The surface at issue here is a patch on an RNA-binding S4 domain-containing protein from Desulfobulbaceae, made from one face of a helix, the loop leading into it, and a neighboring strand and loop. It mixes greasy side chains with acidic ones, so a binder has to satisfy both. The binder is a helical miniprotein of 80 residues. Every structure and every outcome described here was computed from a modeled interface, and none was measured.

The target's sequence: MQQENHRLVTITTSYIELDKLLKRENMVASGGEARFLISQGTALVNGSKEIRKRRKLYPGDTVDFDGVTLHITTSSSCSAQKGLVEQED

The starting binder's sequence: PLSNFSYKVEDVIEVVREIENSPEAERALRRAVREGSMQDRFKVALKMRLAFRKKGYSPEQIQALTGMVLEMLLERVANQ

The two are predicted to dock like this:
């Protein structure tokens, strides 16, 4: 009984580059490793193989790597959907 | 939890053997040590990552295990 491996990745910037995403998520040991693995076609962006190391990823994009699907989302933690913004500091 | 961070020593042994039984991977390890070839280091790492992913490890475990085993193999080659 195996589960799908999906992970939400929240970014605080308007975008994140693919190689930096993989490093930030601890899926690679270094930026150099990330760039190499991307060049080998190990990463899919929105379902398509992506070999550009500095590919910009925006909220709503997905990345498949190492059998995991990363879903890029915004850092709007104070969003009005379900999050309450009544707590002000 | 912690069980997702654990690993089987047998899995590591199998991955190491897969590398040792590959002349291309052994040659890449030697170049990585003797010439500082980062591409060859990454080539071996890719082979390890695929092997660990096939065994069902998570991305965090794959990254940690691959790094640990790669450093061990590089040291082995460096000690000649």
């Amino acid at each position: 009984m195996q589960q799908e491996n999906h992970r939400l990745v929240t970014i605080t910037t308007s975008y994140i580059e693919l190689d930096k995403l993989l490093k930030r998520e601890n899926m690679v040991a270094s930026g150099g490793e990330a760039r190499f693995l991307i060049s080998q076609g190990t990463a899919l962006v929105n379902g398509s193989k992506e070999i550009r190391k500095r590919r910009k990823l925006y909220p709503g994009d997905t990345v498949d790597f190492d059998g995991v699907t990363l879903h890029i989302t915004t850092s709007s933690s104070c969003s009005a959907q379900k999050g309450l913004v009544e707590q002000e500091d | 939890p912690l069980s997702n961070f654990s690993y089987k020593v047998e899995d590591v042994i199998e991955v190491v053997r897969e590398i040792e039984n590959s002349p291309e991977a052994e040659r890449a390890l030697r170049r990585a040590v003797r010439e500082g070839s980062m591409q060859d280091r990454f080539k071996v790492a890719l082979k390890m990552r695929l092997a660990f992913r096939k065994k069902g490890y998570s991305p965090e475990q794959i990254q940690a295990l691959t790094g640990m085993v790669l450093e061990m193999l590089l040291e082995r080659v460096a000690n000649q």

On the target, the helix contributes Gly32, Glu33, Phe36, Leu37 and Gln40. The loop before it contributes Met27, Val28 and Ala29, and a second loop brings Asp66 and Gly67, with Val68 on the strand beside them. The starting binder had no dependable modeled pose, so its own contacts could not be read.

The first design put alanine in place of Glu60, on the binder's fourth helix. With no reliable pose for the parent sequence, what Glu60 touched was unknown. The alanine version was a poorer predicted binder, and the parent sequence stayed as it was. The new model was no easier to read, so the contacts offered no explanation.

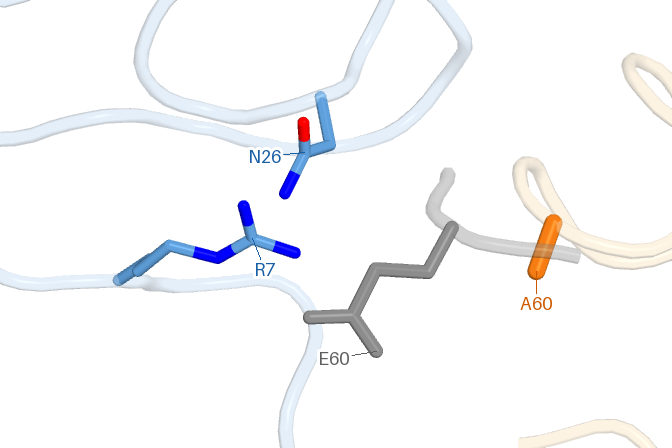
Alanine in place of the binder's Glu60 (old side chain gray, new one orange), with the target's Arg7 and Asn26 in blue. Only one of the repeated predictions is pictured each time, with dashes for its possible hydrogen bonds; the text follows the consensus of the predictions, so the two can differ.

The next design put tyrosine in place of Phe42, on the binder's third helix. The contacts of Phe42 were likewise unresolved. This was a better predicted binder, and it became the parent sequence. Tyr42 now lay against the target's Gly32, Glu33 and Phe36. Tyrosine keeps the aromatic ring and adds a polar hydroxyl, which probably suits a spot where a greasy residue and an acidic one sit close together.

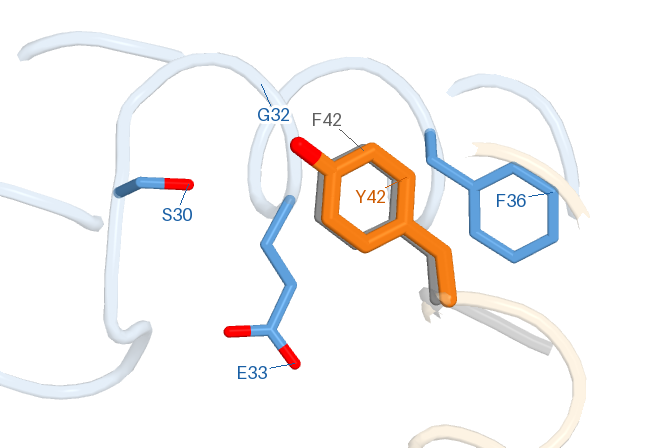
Tyrosine in place of the binder's Phe42, with the target's Ser30, Gly32, Glu33 and Phe36.

One turn further along the same helix, glycine was tried in place of Leu46. In the parent sequence, Leu46 was nestled against the target's Phe36, Leu37 and Gln40. With glycine, the design was a far poorer predicted binder, and the change was dropped. No trustworthy pose remained. Glycine has no side chain to cover those residues, which is the likely reason.

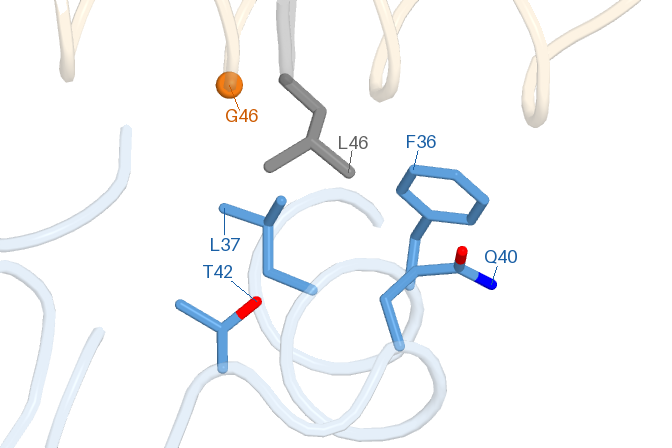
Glycine in place of the binder's Leu46, with the target's Phe36, Leu37, Gln40 and Thr42.

On the fourth helix, serine was placed where Ile62 had been. Ile62 had rested against the target's Asp66. The outcome was a poorer predicted binder, so isoleucine stayed. Ser62 made no lasting contact with the target. Elsewhere, Leu46 lost its hold on Phe36 and Gln40, Arg49 lost Leu37, and the binder's Glu60 came near the target's Glu4, a like-charged neighbor. Serine is smaller and more polar than isoleucine, and that may have loosened the fit.

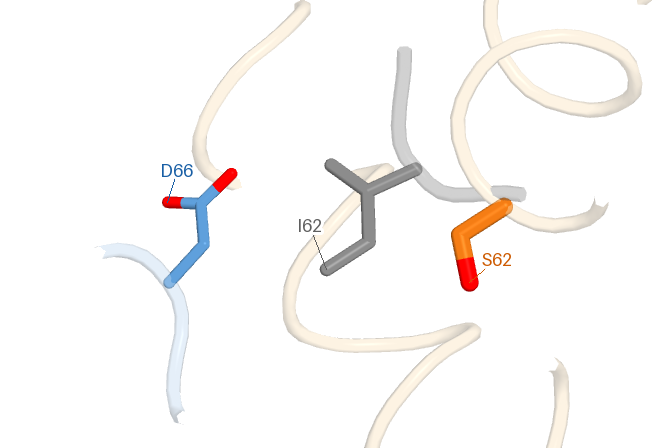
Serine in place of the binder's Ile62, with the target's Asp66.

The following substitution was methionine in place of Arg53, near the end of the third helix. Arg53 had lain along the target's Asp66 and Gly67. This design was a far poorer predicted binder, and arginine was kept. The new pose could not be trusted. Methionine is of useful length but carries no charge, so it probably gave up a favorable attraction to the acidic Asp66.

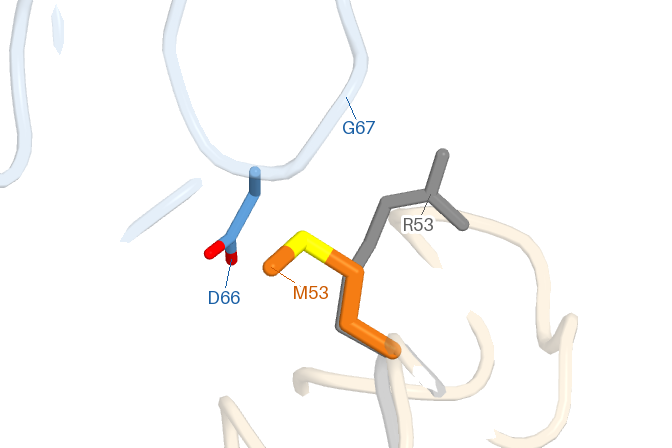
Methionine in place of the binder's Arg53, with the target's Asp66 and Gly67.

Then came tyrosine in place of Arg49, in the middle of the third helix. Arg49 was the busiest residue in the parent sequence: it formed salt bridges with the target's Glu33 and Asp66, hydrogen-bonded to the backbone of Met27, and covered part of Leu37. As a predicted binder, the tyrosine design was far poorer, and it was set aside. Its model gave no reliable contacts. Tyrosine is normally uncharged, so it could not be expected to answer two acidic residues.

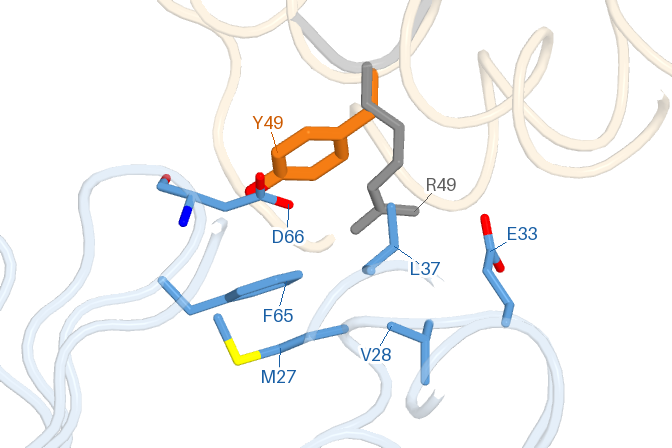
Tyrosine in place of the binder's Arg49, laid onto the earlier pose, with the target's Met27, Val28, Glu33, Leu37, Phe65 and Asp66.

Back at position 42, methionine was substituted for Tyr42, which had been lying against Gly32, Glu33 and Phe36 of the target. The result was a far poorer predicted binder, and tyrosine remained. No convincing pose came out of the model. Methionine is greasy but has neither a ring nor a hydroxyl, and the loss of both probably mattered here.

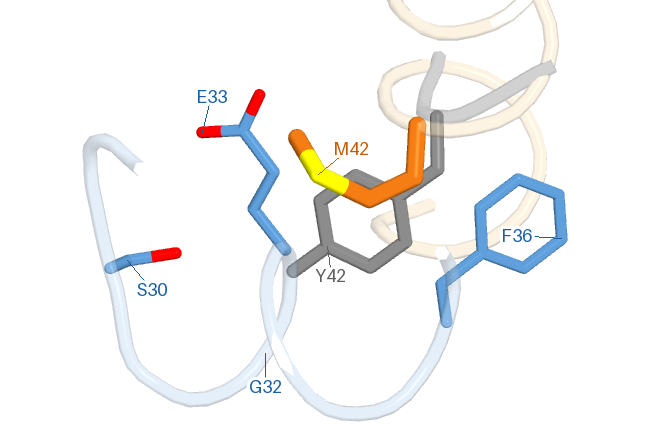
Methionine in place of the binder's Tyr42, with the target's Ser30, Gly32, Glu33 and Phe36.

Methionine was also tried in place of Arg49, with the same salt bridges to Glu33 and Asp66, the bond to the backbone of Met27 and the contact with Leu37 at stake. It made a far poorer predicted binder, and the parent sequence did not change. The interface could not be modeled with confidence. Methionine might still have covered Leu37, but without a positive charge it had no way to pair with the acids.

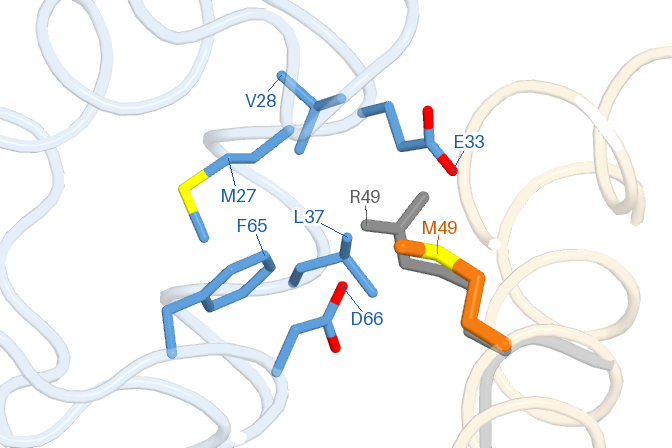
Methionine in place of the binder's Arg49, laid onto the earlier pose, with the target's Met27, Val28, Glu33, Leu37, Phe65 and Asp66.

At position 46, phenylalanine replaced Leu46, the residue set against Phe36, Leu37 and Gln40. This too was a far poorer predicted binder, and leucine was retained. The contacts could not be read. Phenylalanine is just as greasy but bulkier, so the likely trouble was size.

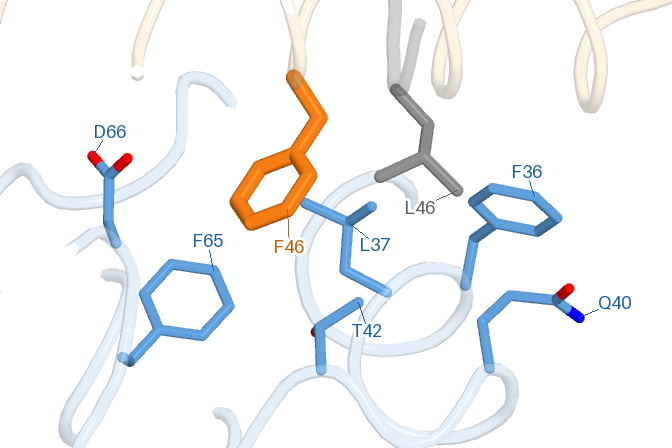
Phenylalanine in place of the binder's Leu46, with the target's Phe36, Leu37, Gln40, Thr42, Phe65 and Asp66.

Next, two substitutions were made together: proline in place of Leu46 and glutamine in place of Arg49. Between them, the old residues covered Phe36, Leu37 and Gln40, bonded to the backbone of Met27, and paired with Glu33 and Asp66. The double design was a far poorer predicted binder and was not carried forward. No pose held up. Proline tends to disrupt a helix and glutamine lacks arginine's charge; either could have done the damage, and the pair cannot separate them.

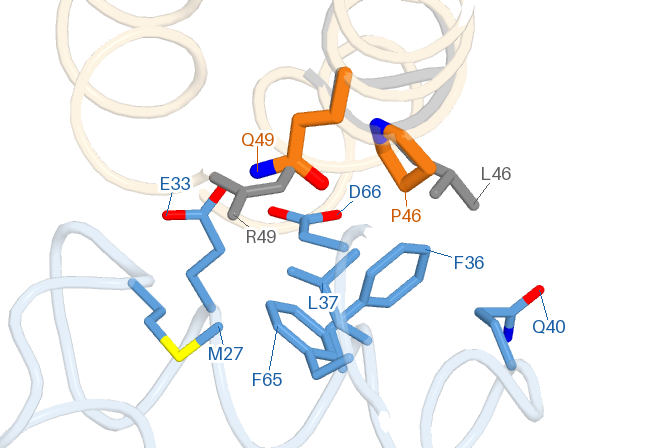
Proline in place of the binder's Leu46 and glutamine in place of its Arg49, laid onto the earlier pose, with the target's Met27, Glu33, Phe36, Leu37, Gln40, Phe65 and Asp66.

Another pair put histidine in place of both Arg49 and Ile62. Arg49 had its usual contacts with Met27, Glu33, Leu37 and Asp66, and Ile62 rested on Asp66. The design was a far poorer predicted binder, and both original residues stayed. Its pose was unreliable. Histidine is shorter than arginine and often uncharged, a plausible weakness at position 49, though the share owed to each change is unknown.

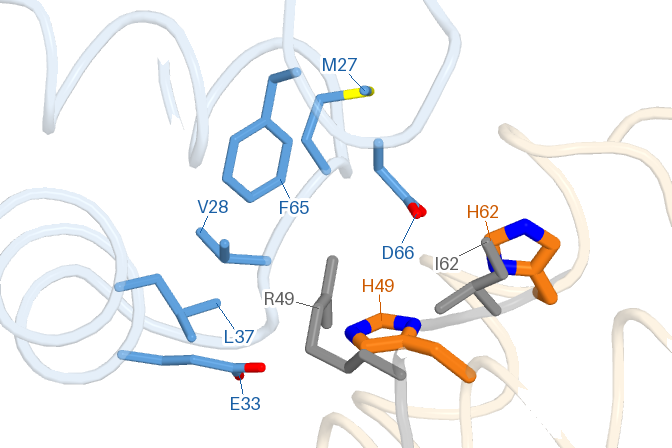
Histidine in place of the binder's Arg49 and Ile62, with the target's Met27, Val28, Glu33, Leu37, Phe65 and Asp66.

On the fourth helix, leucine took the place of Gln63, which had been touching the target's Met27 and Val28. This was a far better predicted binder, and it became the new parent sequence. Leu63 kept both contacts and added Ala29. All three neighbors are nonpolar, so a greasy side chain probably suits them better than a polar amide.

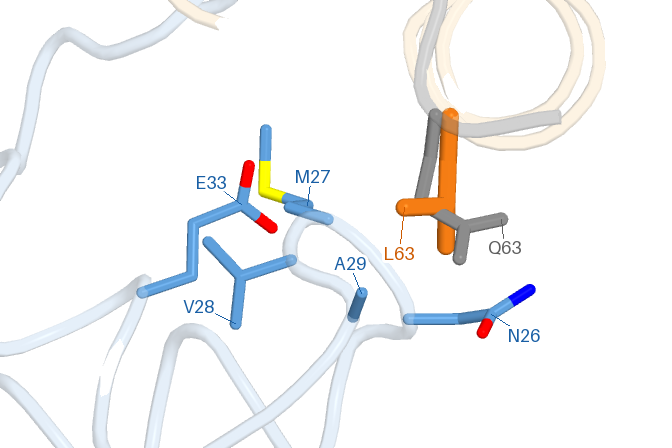
Leucine in place of the binder's Gln63, with the target's Asn26, Met27, Val28, Ala29 and Glu33.

With Leu63 in place, the third helix received serine in place of Lys43 and threonine in place of Leu46. Lys43 had lain against Phe36, and Leu46 against Phe36, Leu37 and Gln40. The design was a far poorer predicted binder, and neither change was kept. Ser43 only grazed Phe36, and Thr46 only brushed Glu33 and Leu37. Arg53 gained a hydrogen bond to the backbone of Asp66, but Arg49 lost Leu37 and the binder's Pro59 lost Val68. Threonine's smaller, more polar side chain may have covered the greasy patch less well, though the two changes were not tested apart.

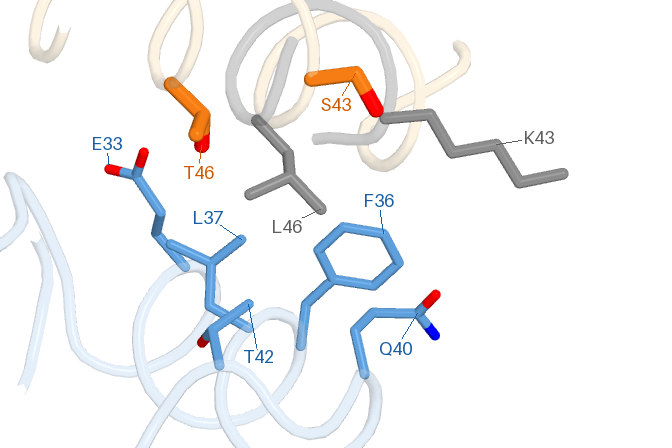
Serine in place of the binder's Lys43 and threonine in place of its Leu46, with the target's Glu33, Phe36, Leu37, Gln40 and Thr42.

The next pair was alanine in place of Lys43 and serine in place of Pro59, at the start of the fourth helix. Lys43 had been against Phe36, and Pro59 against Met27 and Val68. Together they gave a better predicted binder, which became the parent sequence. Ala43 made only light contact with Phe36, while Ser59 hydrogen-bonded to Asp66 and lay against it. A salt bridge between the binder's Glu60 and the target's Arg7 disappeared. The polar serine's new bond may have helped, but the gain belongs to the pair.

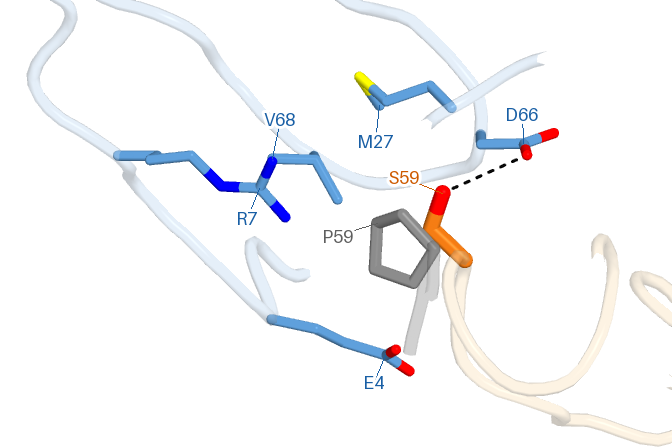
Serine in place of the binder's Pro59, from the design that also carried alanine in place of Lys43, with the target's Glu4, Arg7, Met27, Asp66 and Val68.

On the second helix, alanine was put in place of Arg27, a residue with no lasting contact with the target. As a predicted binder, the design was about equal to its parent, which was kept. Ala27 touched nothing either, which fits a position away from the interface.

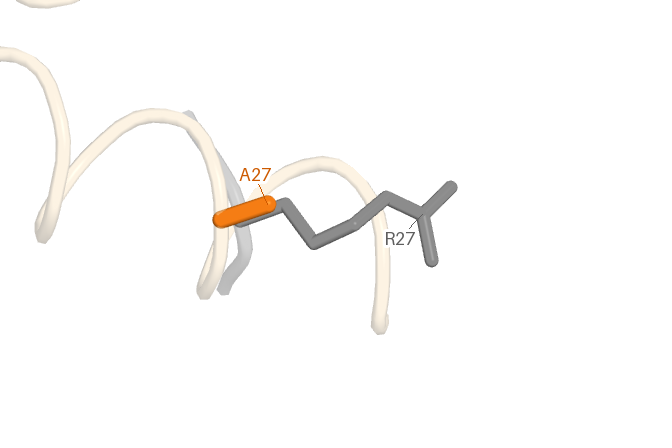
Alanine in place of the binder's Arg27, with no target residue close enough to be drawn.

Two further substitutions on the third helix were arginine in place of Gln39 and methionine in place of Ala43. Both old residues made only slight contact with Phe36. The design was neither a clearly better nor a clearly poorer predicted binder, and the parent sequence stayed. Arg39 settled against Phe36, while Met43 still only skimmed it. The extra contact at this one residue apparently added little.

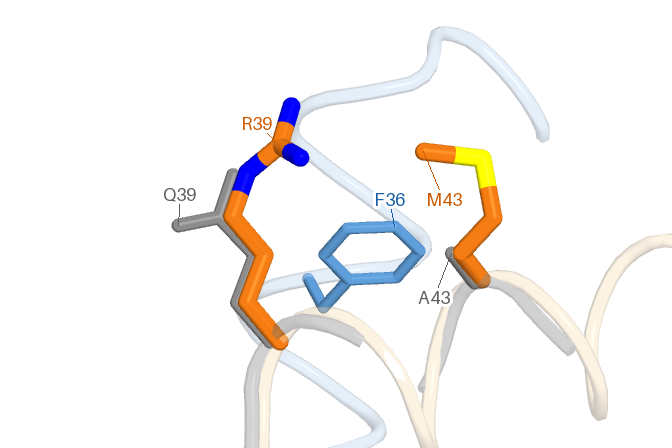
Arginine in place of the binder's Gln39 and methionine in place of its Ala43, with the target's Phe36.

At position 49, glutamate was substituted for arginine, which still held Glu33, Asp66, Leu37 and the backbone of Met27. It was a far poorer predicted binder, and arginine stayed. No believable pose emerged. A negative charge facing two acidic residues would be expected to repel them.

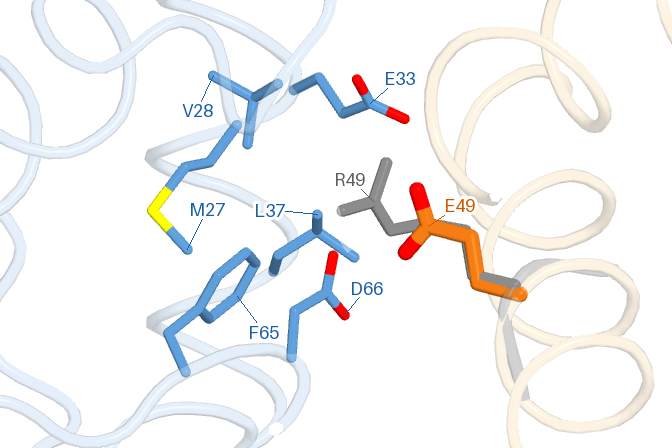
Glutamate in place of the binder's Arg49, laid onto the earlier pose, with the target's Met27, Val28, Glu33, Leu37, Phe65 and Asp66.

Another double design put glutamate in place of Arg53 and serine in place of Leu63. Arg53 had been lying on Asp66, and Leu63 on Met27, Val28 and Ala29. The outcome was a far poorer predicted binder, and both changes were discarded. The model lost its dependable pose. Like charges at Asp66 and a small polar group among nonpolar neighbors are both plausible causes, but they were not separated.

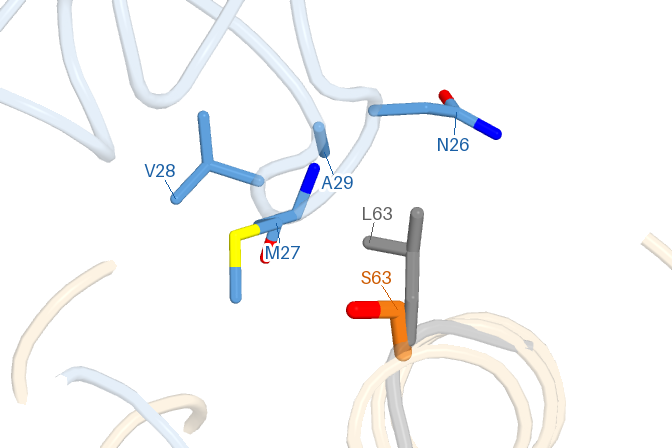
Serine in place of the binder's Leu63, from the design that also carried glutamate in place of Arg53, laid onto the earlier pose, with the target's Asn26, Met27, Val28 and Ala29.

Finally, aspartate was placed where Gln39 had been, lightly touching Phe36. The design was roughly level with its parent as a predicted binder, and glutamine was kept. Asp39 lay more firmly against Phe36, yet without visible benefit, which suggests that this edge position is permissive.

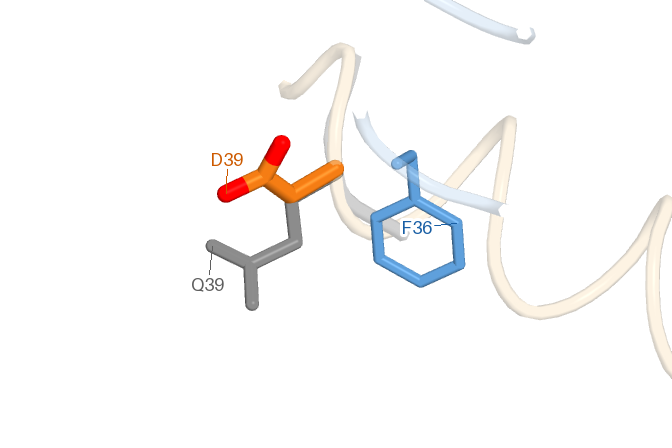
Aspartate in place of the binder's Gln39, with the target's Phe36.

The best design overall was therefore the parent sequence carrying Tyr42, Ala43, Ser59 and Leu63, a far better predicted binder than the starting one.

The best design's sequence: PLSNFSYKVEDVIEVVREIENSPEAERALRRAVREGSMQDRYAVALKMRLAFRKKGYSSEQILALTGMVLEMLLERVANQ

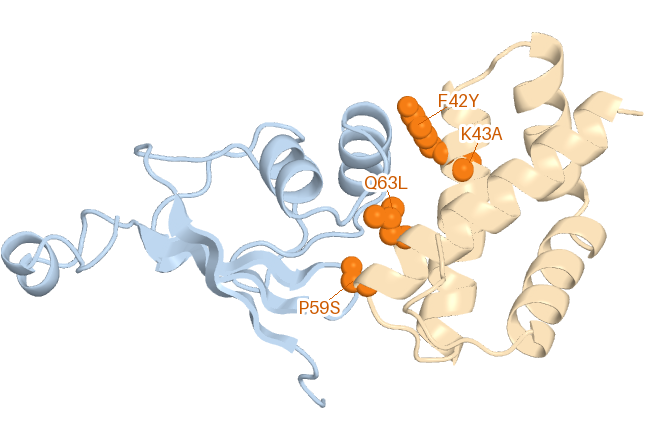
The whole final complex, with the target in pale blue, the binder in pale orange and the side chains that differ from the start as orange spheres.

What, then, did this target want from a binder, as far as the predictions go? Above all, they favored a positive charge at binder position 49, between the target's Glu33 and Asp66. Tyrosine, methionine and glutamate each failed there alone, and glutamine and histidine failed in company. Arginine was also favored at position 53, beside Asp66: methionine alone did badly, and glutamate did badly in a pair.

Position 46 called for a medium-sized greasy side chain against Phe36, Leu37 and Gln40. Leucine fitted; glycine and phenylalanine did not, and proline and threonine appeared only in designs that did poorly. Position 42 favored tyrosine over both phenylalanine and methionine. Position 63 favored leucine over glutamine beside Met27, Val28 and Ala29, with serine there tested only in a pair. Isoleucine was preferred to serine at position 62.

Some lessons are softer. Serine at position 59 gained a bond to Asp66, but it arrived together with Ala43, so its own worth is unproven. Glu60 was better kept than changed to alanine in the starting sequence, for reasons the model did not show. Positions 27 and 39 tolerated change, and are sensible places to adjust other properties. What the predictions advise against is removing positive charge near Glu33 and Asp66, or altering the size of the leucine at position 46.